Shaping an antibody against ribonuclease VapC

A phenylalanine sits on a helix of ribonuclease VapC from a Chthoniobacterales bacterium, in a patch lined with leucines. Around that oily patch lie charged side chains and a loop carrying a lysine and a glycine. This is the site our binder, an antibody Fv, has to fit.

Target sequence: MSAILLDTGPLVALLDASDSSHAFVQKQLGDLKGRVVTTAAIVTEAMFLLHDLRSGPDRLVRFLEDLQTEIAEVFDSRSLQVAASLMERYRDTPMDFADATLVMLAERLNCPDILTLDERGFRTFRYGRNRRFRLVLQD

Starting heavy-chain (VH) and light-chain (VL) sequences: VH: QVQLQQSGTELKKPGASVKISCKATGYFFLLFSFEWIKQRPGHGLEWIGEIKLGSGKTNYNENFKGKATFTANTSSNTVYMQLSSLTSEDSAVYYCARNFNRRGLQYWGQGTLVTVSA VL: DIVMTQSQKFMSTSVGDRVSVTCKASQNVEDFLAWYQEKPGQSPKTLIYSAVFRHSGVPDRFTGSASGTDFTLTITNVQSEDLAEYFCQQGNSDPFTFGGGTKLEIK

This is the structural model for those sequences.
Amino acid sequence: MSAILLDTGPLVALLDASDSSHAFVQKQLGDLKGRVVTTAAIVTEAMFLLHDLRSGPDRLVRFLEDLQTEIAEVFDSRSLQVAASLMERYRDTPMDFADATLVMLAERLNCPDILTLDERGFRTFRYGRNRRFRLVLQD
Amino acid sequence: QVQLQQSGTELKKPGASVKISCKATGYFFLLFSFEWIKQRPGHGLEWIGEIKLGSGKTNYNENFKGKATFTANTSSNTVYMQLSSLTSEDSAVYYCARNFNRRGLQYWGQGTLVTVSA
Amino acid sequence: DIVMTQSQKFMSTSVGDRVSVTCKASQNVEDFLAWYQEKPGQSPKTLIYSAVFRHSGVPDRFTGSASGTDFTLTITNVQSEDLAEYFCQQGNSDPFTFGGGTKLEIK
């Protein structure tokens, strides 16, 4: 029933042991209670960031399977306009396309909970009728 | 690729204790909790409790408090269950199983048979 | 404790049939429900998690469904290797509790 949105940052931190947040994220994920949901854009970004790591893409797939991650399709040709509008609204933060897809998914699911390392971004972003995110790793 | 390998069969006398190991393969060991389950003929499956390795937190079924104690060695990806003051009612197959989000145990160990007899 | 009831302890079917194993929770468990298969001489294996999702490698002929506190594991096109005992389990509240099991025999 409850869902947790998954951002790129925690994925990279867990899969790259040299990441400065590796130990922090690893410790915090052990207490999650909720289904993990993300978007194809997030997976695409993570695959790009991890492609040069030894077995990076394979390890990402196994990790997503271990978390029983649902990958939601949040955009089509009409909804690309919504993502572009979000990126323009938050141009000074900024918001990238993958962030925009998470905001769109949060609205679809009415889901405030996000697993992210981008504290400044997601404390600024809003979904639905001006609703705030709950940052699972920080709150 | 994930496997949970448990220690072998144990033959014990009443009043003794036993320590069962469960070694996990795979990545991300600290993300998961590990559940211990008792299986006896006629009694079905009973949850003994869990250990959450990321937080170090243990949680026991009330029926097994004082009977079971969980520990772990995170460097070897191994969890342990010790059963104390064994009686014939402790004769069972004991499983470890890996859990992420309480929506289903993902992988099960092969089981460890414990037989308690005089 | 949440009681998980599998009212049928034994079921008999034939290869190619459709069979449904039922499980009732004594209170709301949301989607914190799983189905396990235990074949003779083997440890349990996970079939269904979150009430409706197949675990990796589970054939499409296994389907989970839910209505309120009533949960169903449906096996279509039953195969001889489906000879097993089937258990439901809730994870919504501690302690985790299991159904009493349903033994499926294949004629």
């Amino acid at each position: 029933m409850s869902a947790i949105l998954l951002d790129t940052g925690p994925l990279v931190a867990l899969l790259d042991a040299s990441d400065s947040s590796h130990a922090f994220v690893q410790k915090q994920l052990g207490d999650l209670k909720g289904r993990v949901v993300t978007t194809a854009a997030i997976v695409t970004e993570a695959m790009f960031l991890l492609h040069d790591l030894r077995s990076g893409p394979d390890r990402l797939v196994r990790f997503l399977e271990d978390l029983q991650t649902e990958i939601a399709e949040v955009f089509d040709s009409r909804s690309l306009q919504v993502a572009a509008s979000l990126m323009e609204r938050y141009r000074d933060t900024p918001m990238d396309f993958a962030d925009a897809t998470l905001v769109m998914l949060a609205e679809r699911l009415n889901c405030p909970d996000i697993l992210t390392l981008d504290e400044r971004g997601f404390r600024t972003f809003r979904y639905g009728r001006n609703r705030r995110f709950r940052l699972v790793l920080q709150d | 690729q994930v496997q949970l390998q448990q220690s072998g069969t144990e033959l014990k006398k009443p009043g003794a204790s036993v320590k069962i190991s469960c070694k996990a393969t795979g990545y991300f060991f600290l993300l998961f909790s590990f559940e211990w389950i008792k299986q006896r003929p006629g009694h079905g499956l009973e949850w003994i409790g869990e250990i959450k390795l990321g937080s170090g937190k243990t949680n026991y079924n009330e029926n097994f408090k004082g009977k079971a104690t969980f520990t772990a060695n995170t460097s070897s990806n191994t969890v342990y269950m010790q059963l104390s003051s064994l009686t014939s009612e402790d004769s069972a197959v004991y499983y470890c199983a890996r859990n992420f989000n309480r929506r289903g145990l993902q992988y099960w160990g092969q089981g460890t048979l414990v037989t308690v007899s005089a | 404790d949440i009681v998980m009831t599998q009212s049928q302890k034994f079921m008999s079917t034939s290869v190619g049939d459709r069979v449904s194993v039922t499980c009732k929770a004594s209170q709301n468990v949301e989607d914190f429900l799983a189905w396990y298969q235990e074949k003779p001489g083997q440890s349990p294996k996970t079939l269904i998690y979150s009430a409706v999702f197949r675990h990796s490698g589970v054939p499409d002929r296994f389907t989970g469904s839910a209505s309120g506190t009533d949960f169903t594991l449906t096996i279509t096109n039953v195969q001889s290797e489906d000879l097993a005992e089937y258990f439901c389990q809730q994870g919504n509240s501690d302690p985790f509790t299991f159904g009493g099991g349903t033994k499926l025999e294949i004629k």

All structures and effects here come from computation, and none was measured in an experiment. Residues are numbered sequentially along each chain, not by an antibody numbering scheme. Each step makes a change to the working design, the best so far, and is judged against it.

What does heavy-chain F28Y do in CDR-H1? Result: the modelled interface is about the same, and the change is not kept. Tyr28 rests against target Leu15 and Phe63 just as Phe28 does, so the ring seems to do the work and the hydroxyl to add little. A few contacts appear elsewhere, including a salt bridge from heavy-chain Arg103 to target Glu70, without a net gain.

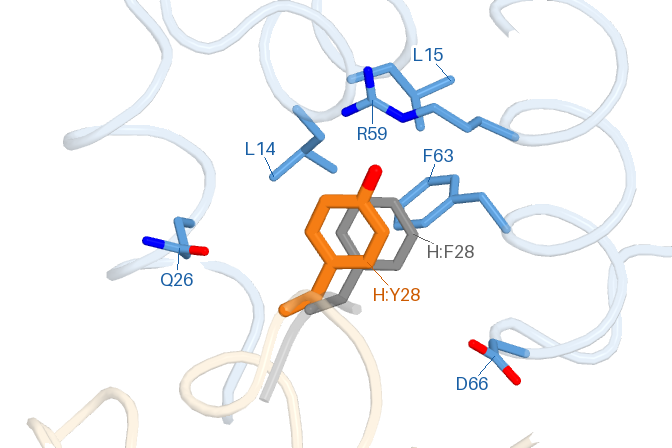
Heavy-chain F28Y near target Leu15 and Phe63, with the old side chain in gray, the new one in orange and target residues in blue. In every panel, a dashed line is a polar contact in that particular model; a bond that most other predictions lack is treated as absent in the text.

What about its neighbour, with heavy-chain Y27W? Result: predicted binding is essentially unchanged, so Tyr27 stays. Tyrosine lies against target Arg59, and the larger tryptophan reaches Arg62 as well. Aromatic rings are good partners for arginine, but the wider coverage brings no evident benefit here.

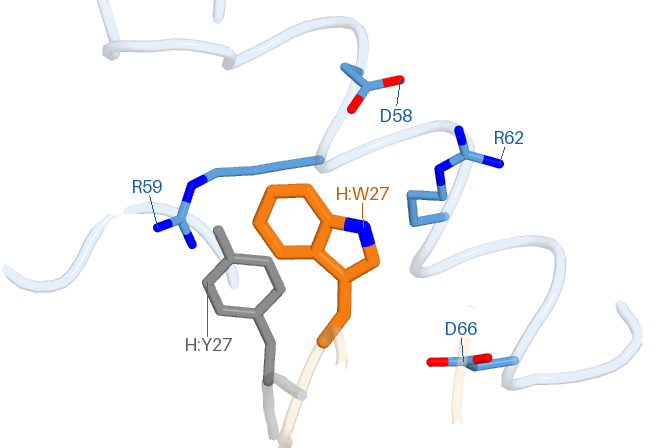
Heavy-chain Y27W with target Arg59 and Arg62.

How does heavy-chain S55W fare in CDR-H2? Result: the variant is a poorer predicted binder and is dropped. Ser55 has no consistent contact with the target, and with tryptophan the model finds no reliable binding arrangement. The bulk may be hard to accommodate, but there are no contacts to confirm that.

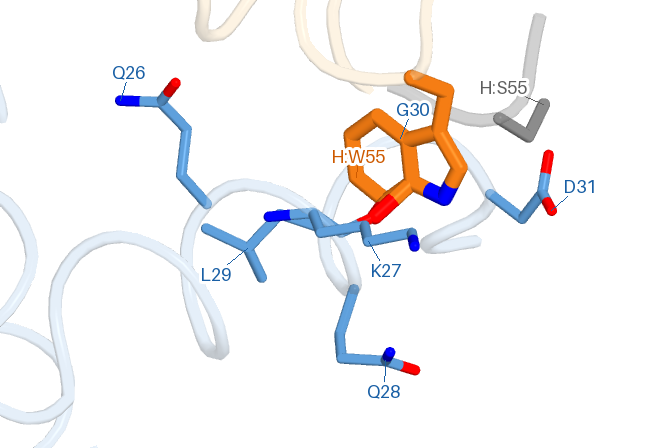
Heavy-chain S55W beside the target stretch from Gln26 to Asp31.

What happens with heavy-chain F32K, back in CDR-H1? Result: the change is predicted to destabilize the complex, and Phe32 remains. The ring lies against target Asp66, so a lysine might seem a natural partner, yet the variant cannot be placed with confidence. Asp66 already has a salt bridge with heavy-chain Arg98, and the ring's shape may be worth more than another charge.

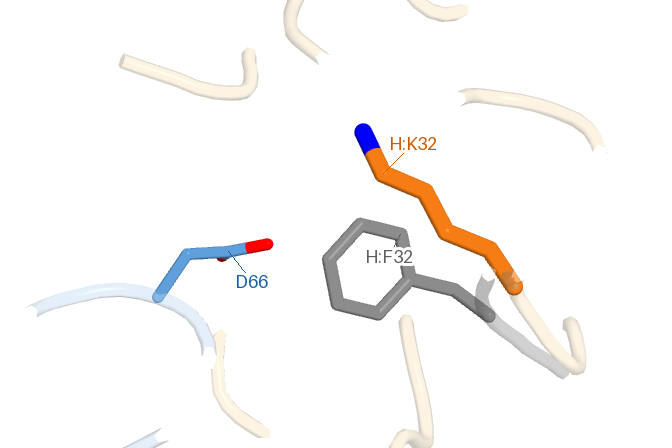
Heavy-chain F32K with target Asp66.

And heavy-chain L31I, one position earlier? Result: the modelled interface improves, and this becomes the working design. Leu31 touches target Leu29 and Phe63, while Ile31 keeps those and adds Gln26 and Leu67. Isoleucine has the same size but branches closer to the backbone, which appears to suit this hydrophobic patch. The surrounding loop adjusts too: heavy-chain Phe29 takes over from Phe28 against target Leu15 and Phe63, and heavy-chain Tyr27 gains a hydrogen bond to target Arg59.

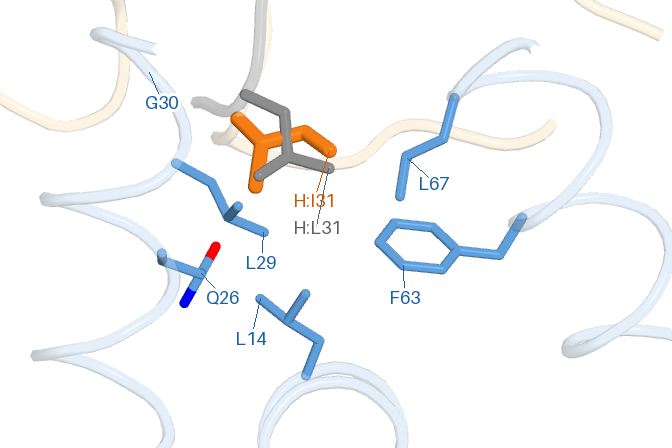
Heavy-chain L31I among target Gln26, Leu29, Phe63 and Leu67.

What does light-chain N92Y do in CDR-L3? Result: the variant is expected to be a weaker binder and is set aside. Asn92 hydrogen-bonds to target Lys33 through both backbone and side chain, whereas Tyr92 finds no lasting partner. Other hydrogen bonds go too, including the backbone link between heavy-chain Asn101 and target Gly34, so the cost may not be purely local.

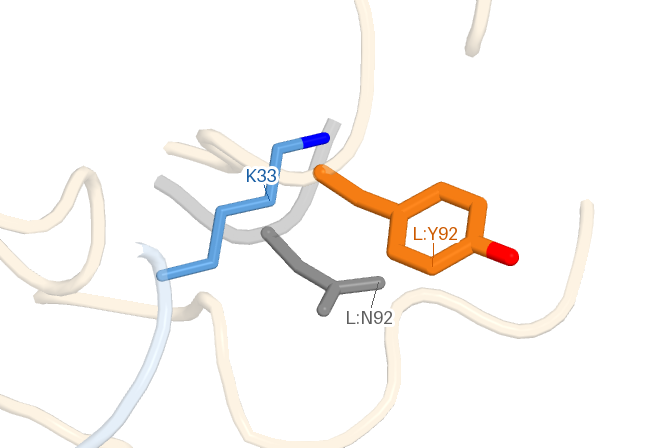
Light-chain N92Y with target Lys33.

How does the design respond to heavy-chain L30N in CDR-H1? Result: the modelled interface holds level, and Leu30 is retained. Both side chains lean on target Gln26, suggesting that this spot accepts polar and oily residues alike. Heavy-chain Phe28 replaces Phe29 against target Leu15 and Phe63, and the bond from heavy-chain Tyr27 to target Arg59 is lost, with no net effect.

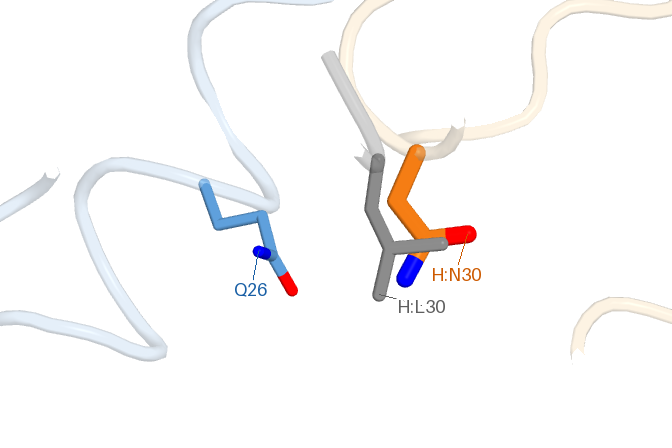
Heavy-chain L30N with target Gln26.

What comes of light-chain F32Y in CDR-L1? Result: the modelled interface deteriorates, so the change is discarded. Phe32 sits against target Lys33 and Gly34, but Tyr32 only grazes the lysine. Glycine lets a flat ring come close to the backbone, and the added hydroxyl may spoil that approach. The heavy-chain CDR-H1 contacts also shift as in the previous step.

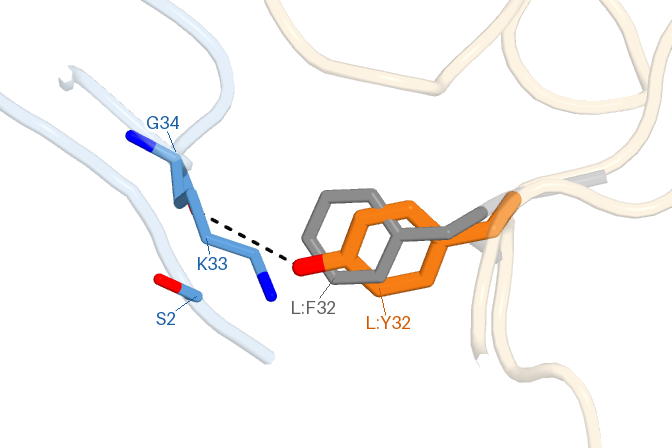
Light-chain F32Y near target Ser2, Lys33 and Gly34.

What about heavy-chain N101D in CDR-H3? Result: this is a far poorer predicted binder, and Asn101 stays. The asparagine touches target Lys33 and hydrogen-bonds to the backbone of Gly34 with both its own backbone and its side chain. With aspartate, no trustworthy model of the complex emerges. Aspartate has nearly the same shape but lacks the amide's hydrogen-bond donor, and a negative charge facing a backbone carbonyl would plausibly be costly.

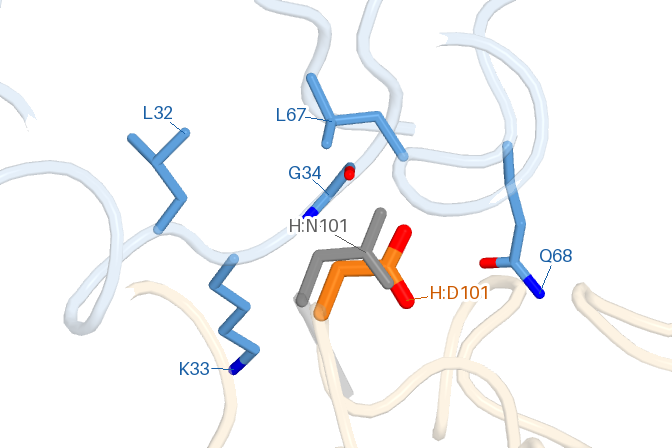
Heavy-chain N101D laid onto the earlier design's pose, with target Leu32, Lys33, Gly34, Leu67 and Gln68.

How does light-chain Y49V, a framework change, turn out? Result: it is predicted to destabilize the complex and is not adopted. Valine still meets target Gln68, as tyrosine does, and heavy-chain Arg102 even moves away from the like charge of target Lys33. The contacts do not explain the loss, though a small side chain may simply cover less surface.

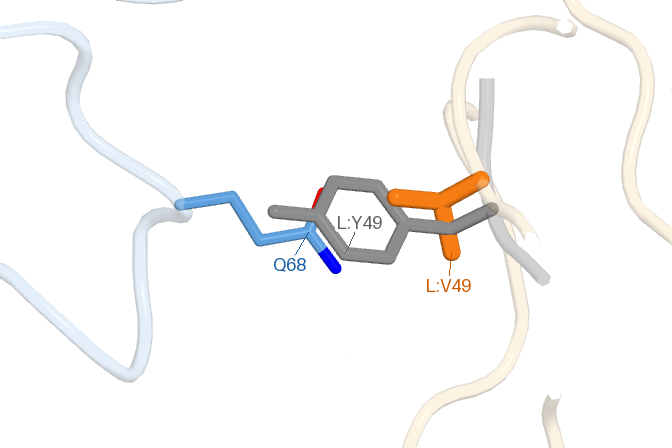
Light-chain Y49V with target Gln68.

What does light-chain F32D do in CDR-L1? Result: the variant is expected to bind more weakly, so Phe32 is kept. Asp32 forms no salt bridge with target Lys33. It gives up the ring's contacts with Lys33 and Gly34 and merely brushes target Met1. As with tyrosine, leaving the glycine is a likely part of the cost.

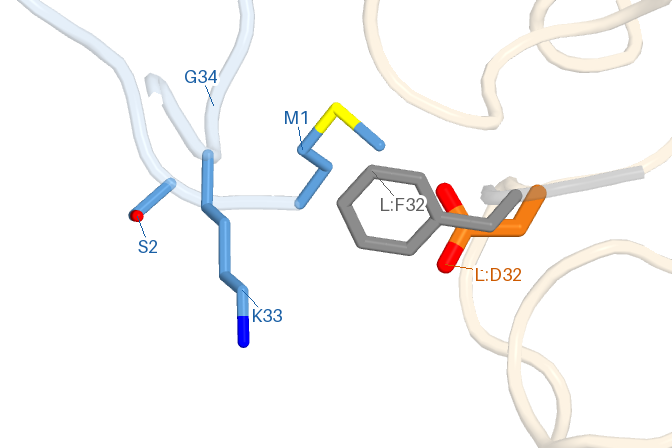
Light-chain F32D near target Met1, Ser2, Lys33 and Gly34.

What happens with heavy-chain R103M in CDR-H3? Result: the change is predicted to stabilize the complex and joins Ile31 in the working design. Arg103 lies along target Gly34 and Arg35, hydrogen-bonds to the backbone of Gln68 and forms a salt bridge with Glu70. Met103 keeps only the contacts with Gly34 and Arg35. Meanwhile, light-chain Glu30 and Asp31 gain hydrogen bonds to target Ser2, and light-chain Phe32 settles against it. A neutral chain beside target Arg35, together with this new hold on Ser2, apparently outweighs the lost polar bonds.

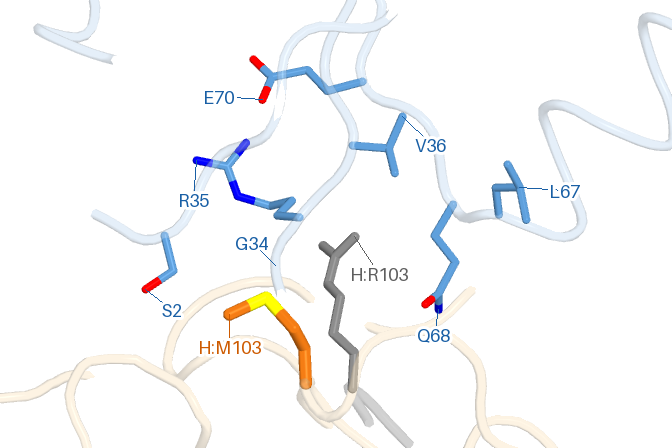
Heavy-chain R103M with target Ser2, Gly34, Arg35, Gln68 and Glu70.

How does light-chain N92Y fare with heavy-chain Met103 in place? Result: predicted binding is about the same, and the change is not carried forward. Tyr92 loses the backbone hydrogen bond to target Lys33 and keeps only a glancing contact. In this design Asn92 has no side-chain bond to give up, and heavy-chain Asn101 holds on to target Gly34, which may explain the milder outcome.

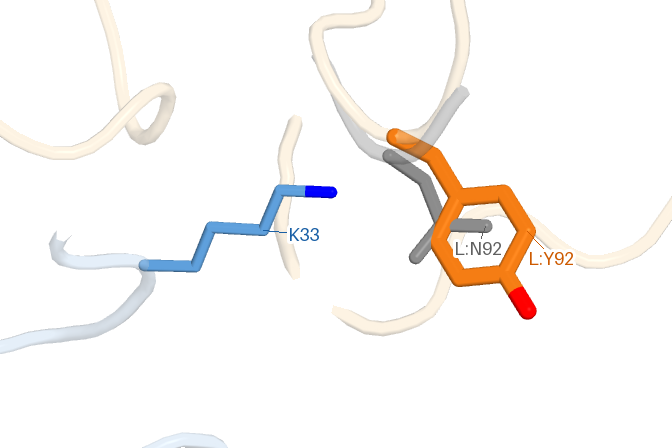
Light-chain N92Y with target Lys33, in the design carrying heavy-chain Met103.

What about heavy-chain F32I in CDR-H1? Result: the modelled interface deteriorates, and the working design stands. Phe32 now covers target Asp66 and Leu67, while Ile32 touches neither consistently. New hydrogen bonds from heavy-chain Arg98 to the target Asp66 backbone and from heavy-chain Gln106 to target Gln68 do not compensate. Taken with the lysine variant, this suggests that the position needs the ring's breadth, beyond simple hydrophobicity.

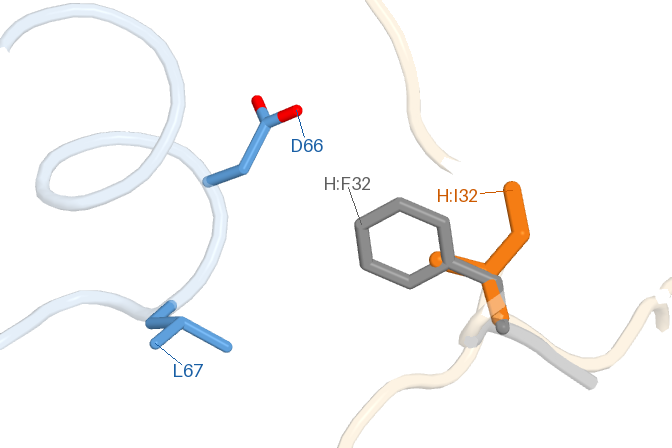
Heavy-chain F32I with target Asp66 and Leu67.

What does heavy-chain L30N do in this working design? Result: the variant is an equally good predicted binder, within the comparison's limits, and Leu30 remains. Asn30 again rests on target Gln26, and heavy-chain Phe28 again replaces Phe29 at the hydrophobic patch. Heavy-chain Phe100 gains a contact with target Leu29, while heavy-chain Lys52 loses its hydrogen bond to the target Gly30 backbone. Position 30 still looks tolerant.

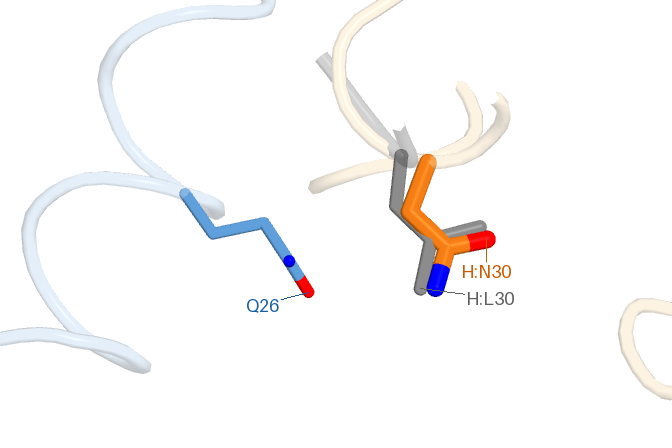
Heavy-chain L30N with target Gln26, in the design carrying heavy-chain Met103.

And light-chain F32Y in the same setting? Result: the variant is expected to be a weaker binder and is rejected. Phe32 touches target Ser2, Lys33 and Gly34. Tyr32 keeps Ser2 and Lys33 and adds a hydrogen bond to the serine, but loses Gly34. Every replacement tried here loses that glycine contact, which suggests it matters more than the extra bond.

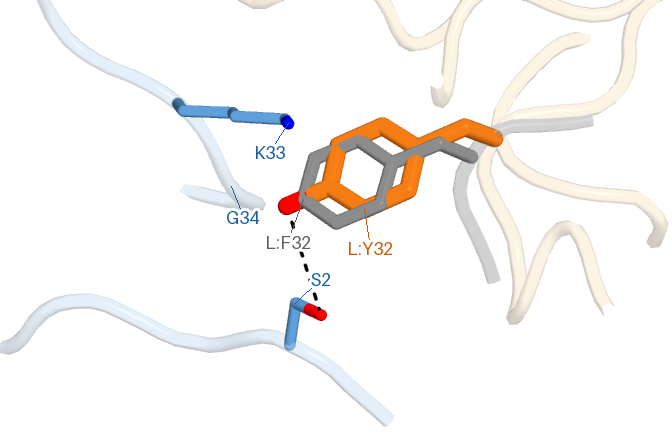
Light-chain F32Y with target Ser2, Lys33 and Gly34, in the design carrying heavy-chain Met103.

The best design overall carries heavy-chain L31I + R103M. It is a far better predicted binder than the start, and its interface is modelled with confidence.

Final sequences: VH: QVQLQQSGTELKKPGASVKISCKATGYFFLIFSFEWIKQRPGHGLEWIGEIKLGSGKTNYNENFKGKATFTANTSSNTVYMQLSSLTSEDSAVYYCARNFNRMGLQYWGQGTLVTVSA VL: DIVMTQSQKFMSTSVGDRVSVTCKASQNVEDFLAWYQEKPGQSPKTLIYSAVFRHSGVPDRFTGSASGTDFTLTITNVQSEDLAEYFCQQGNSDPFTFGGGTKLEIK

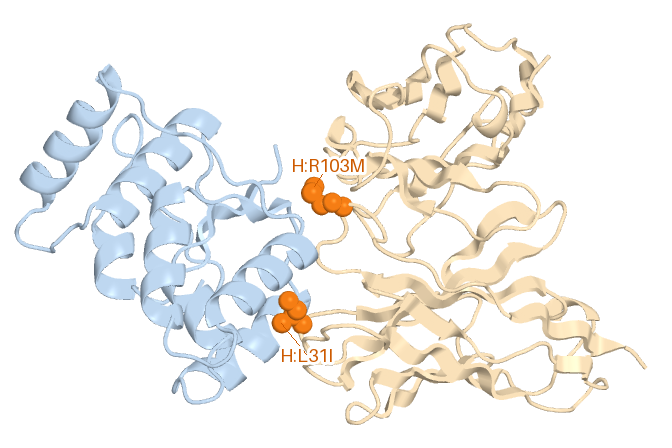
The final complex, with the target in pale blue, the binder in pale orange and side chains that differ from the start as orange spheres.

So what does this target want? At the patch around target Leu14, Leu15, Leu29, Phe63 and Leu67, the predictions favor well-fitted hydrophobic side chains: isoleucine at heavy-chain 31, a ring from heavy-chain 28 or 29, and phenylalanine at heavy-chain 32 over target Asp66 and Leu67. Heavy-chain Phe100 against target Leu32 and Leu67, and the salt bridge from heavy-chain Arg98 to target Asp66, also feature, though neither position was varied.

Along target Lys33, Gly34 and Arg35, the predictions favor asparagine at heavy-chain 101 to bond with the backbone, phenylalanine at light-chain 32 to lie against the glycine, and neutral methionine at heavy-chain 103. They also prefer tyrosine to valine at light-chain 49, beside target Gln68, and give no reason to replace light-chain Asn92. Heavy-chain 27, 28 and 30 tolerate the alternatives tried.

The predictions argue against tryptophan at heavy-chain 55, against replacing the phenylalanine at position 32 of either chain, and against adding a charge merely because an opposite one is near. Above all, they disfavor aspartate at heavy-chain 101, where a neutral amide meets the target's backbone.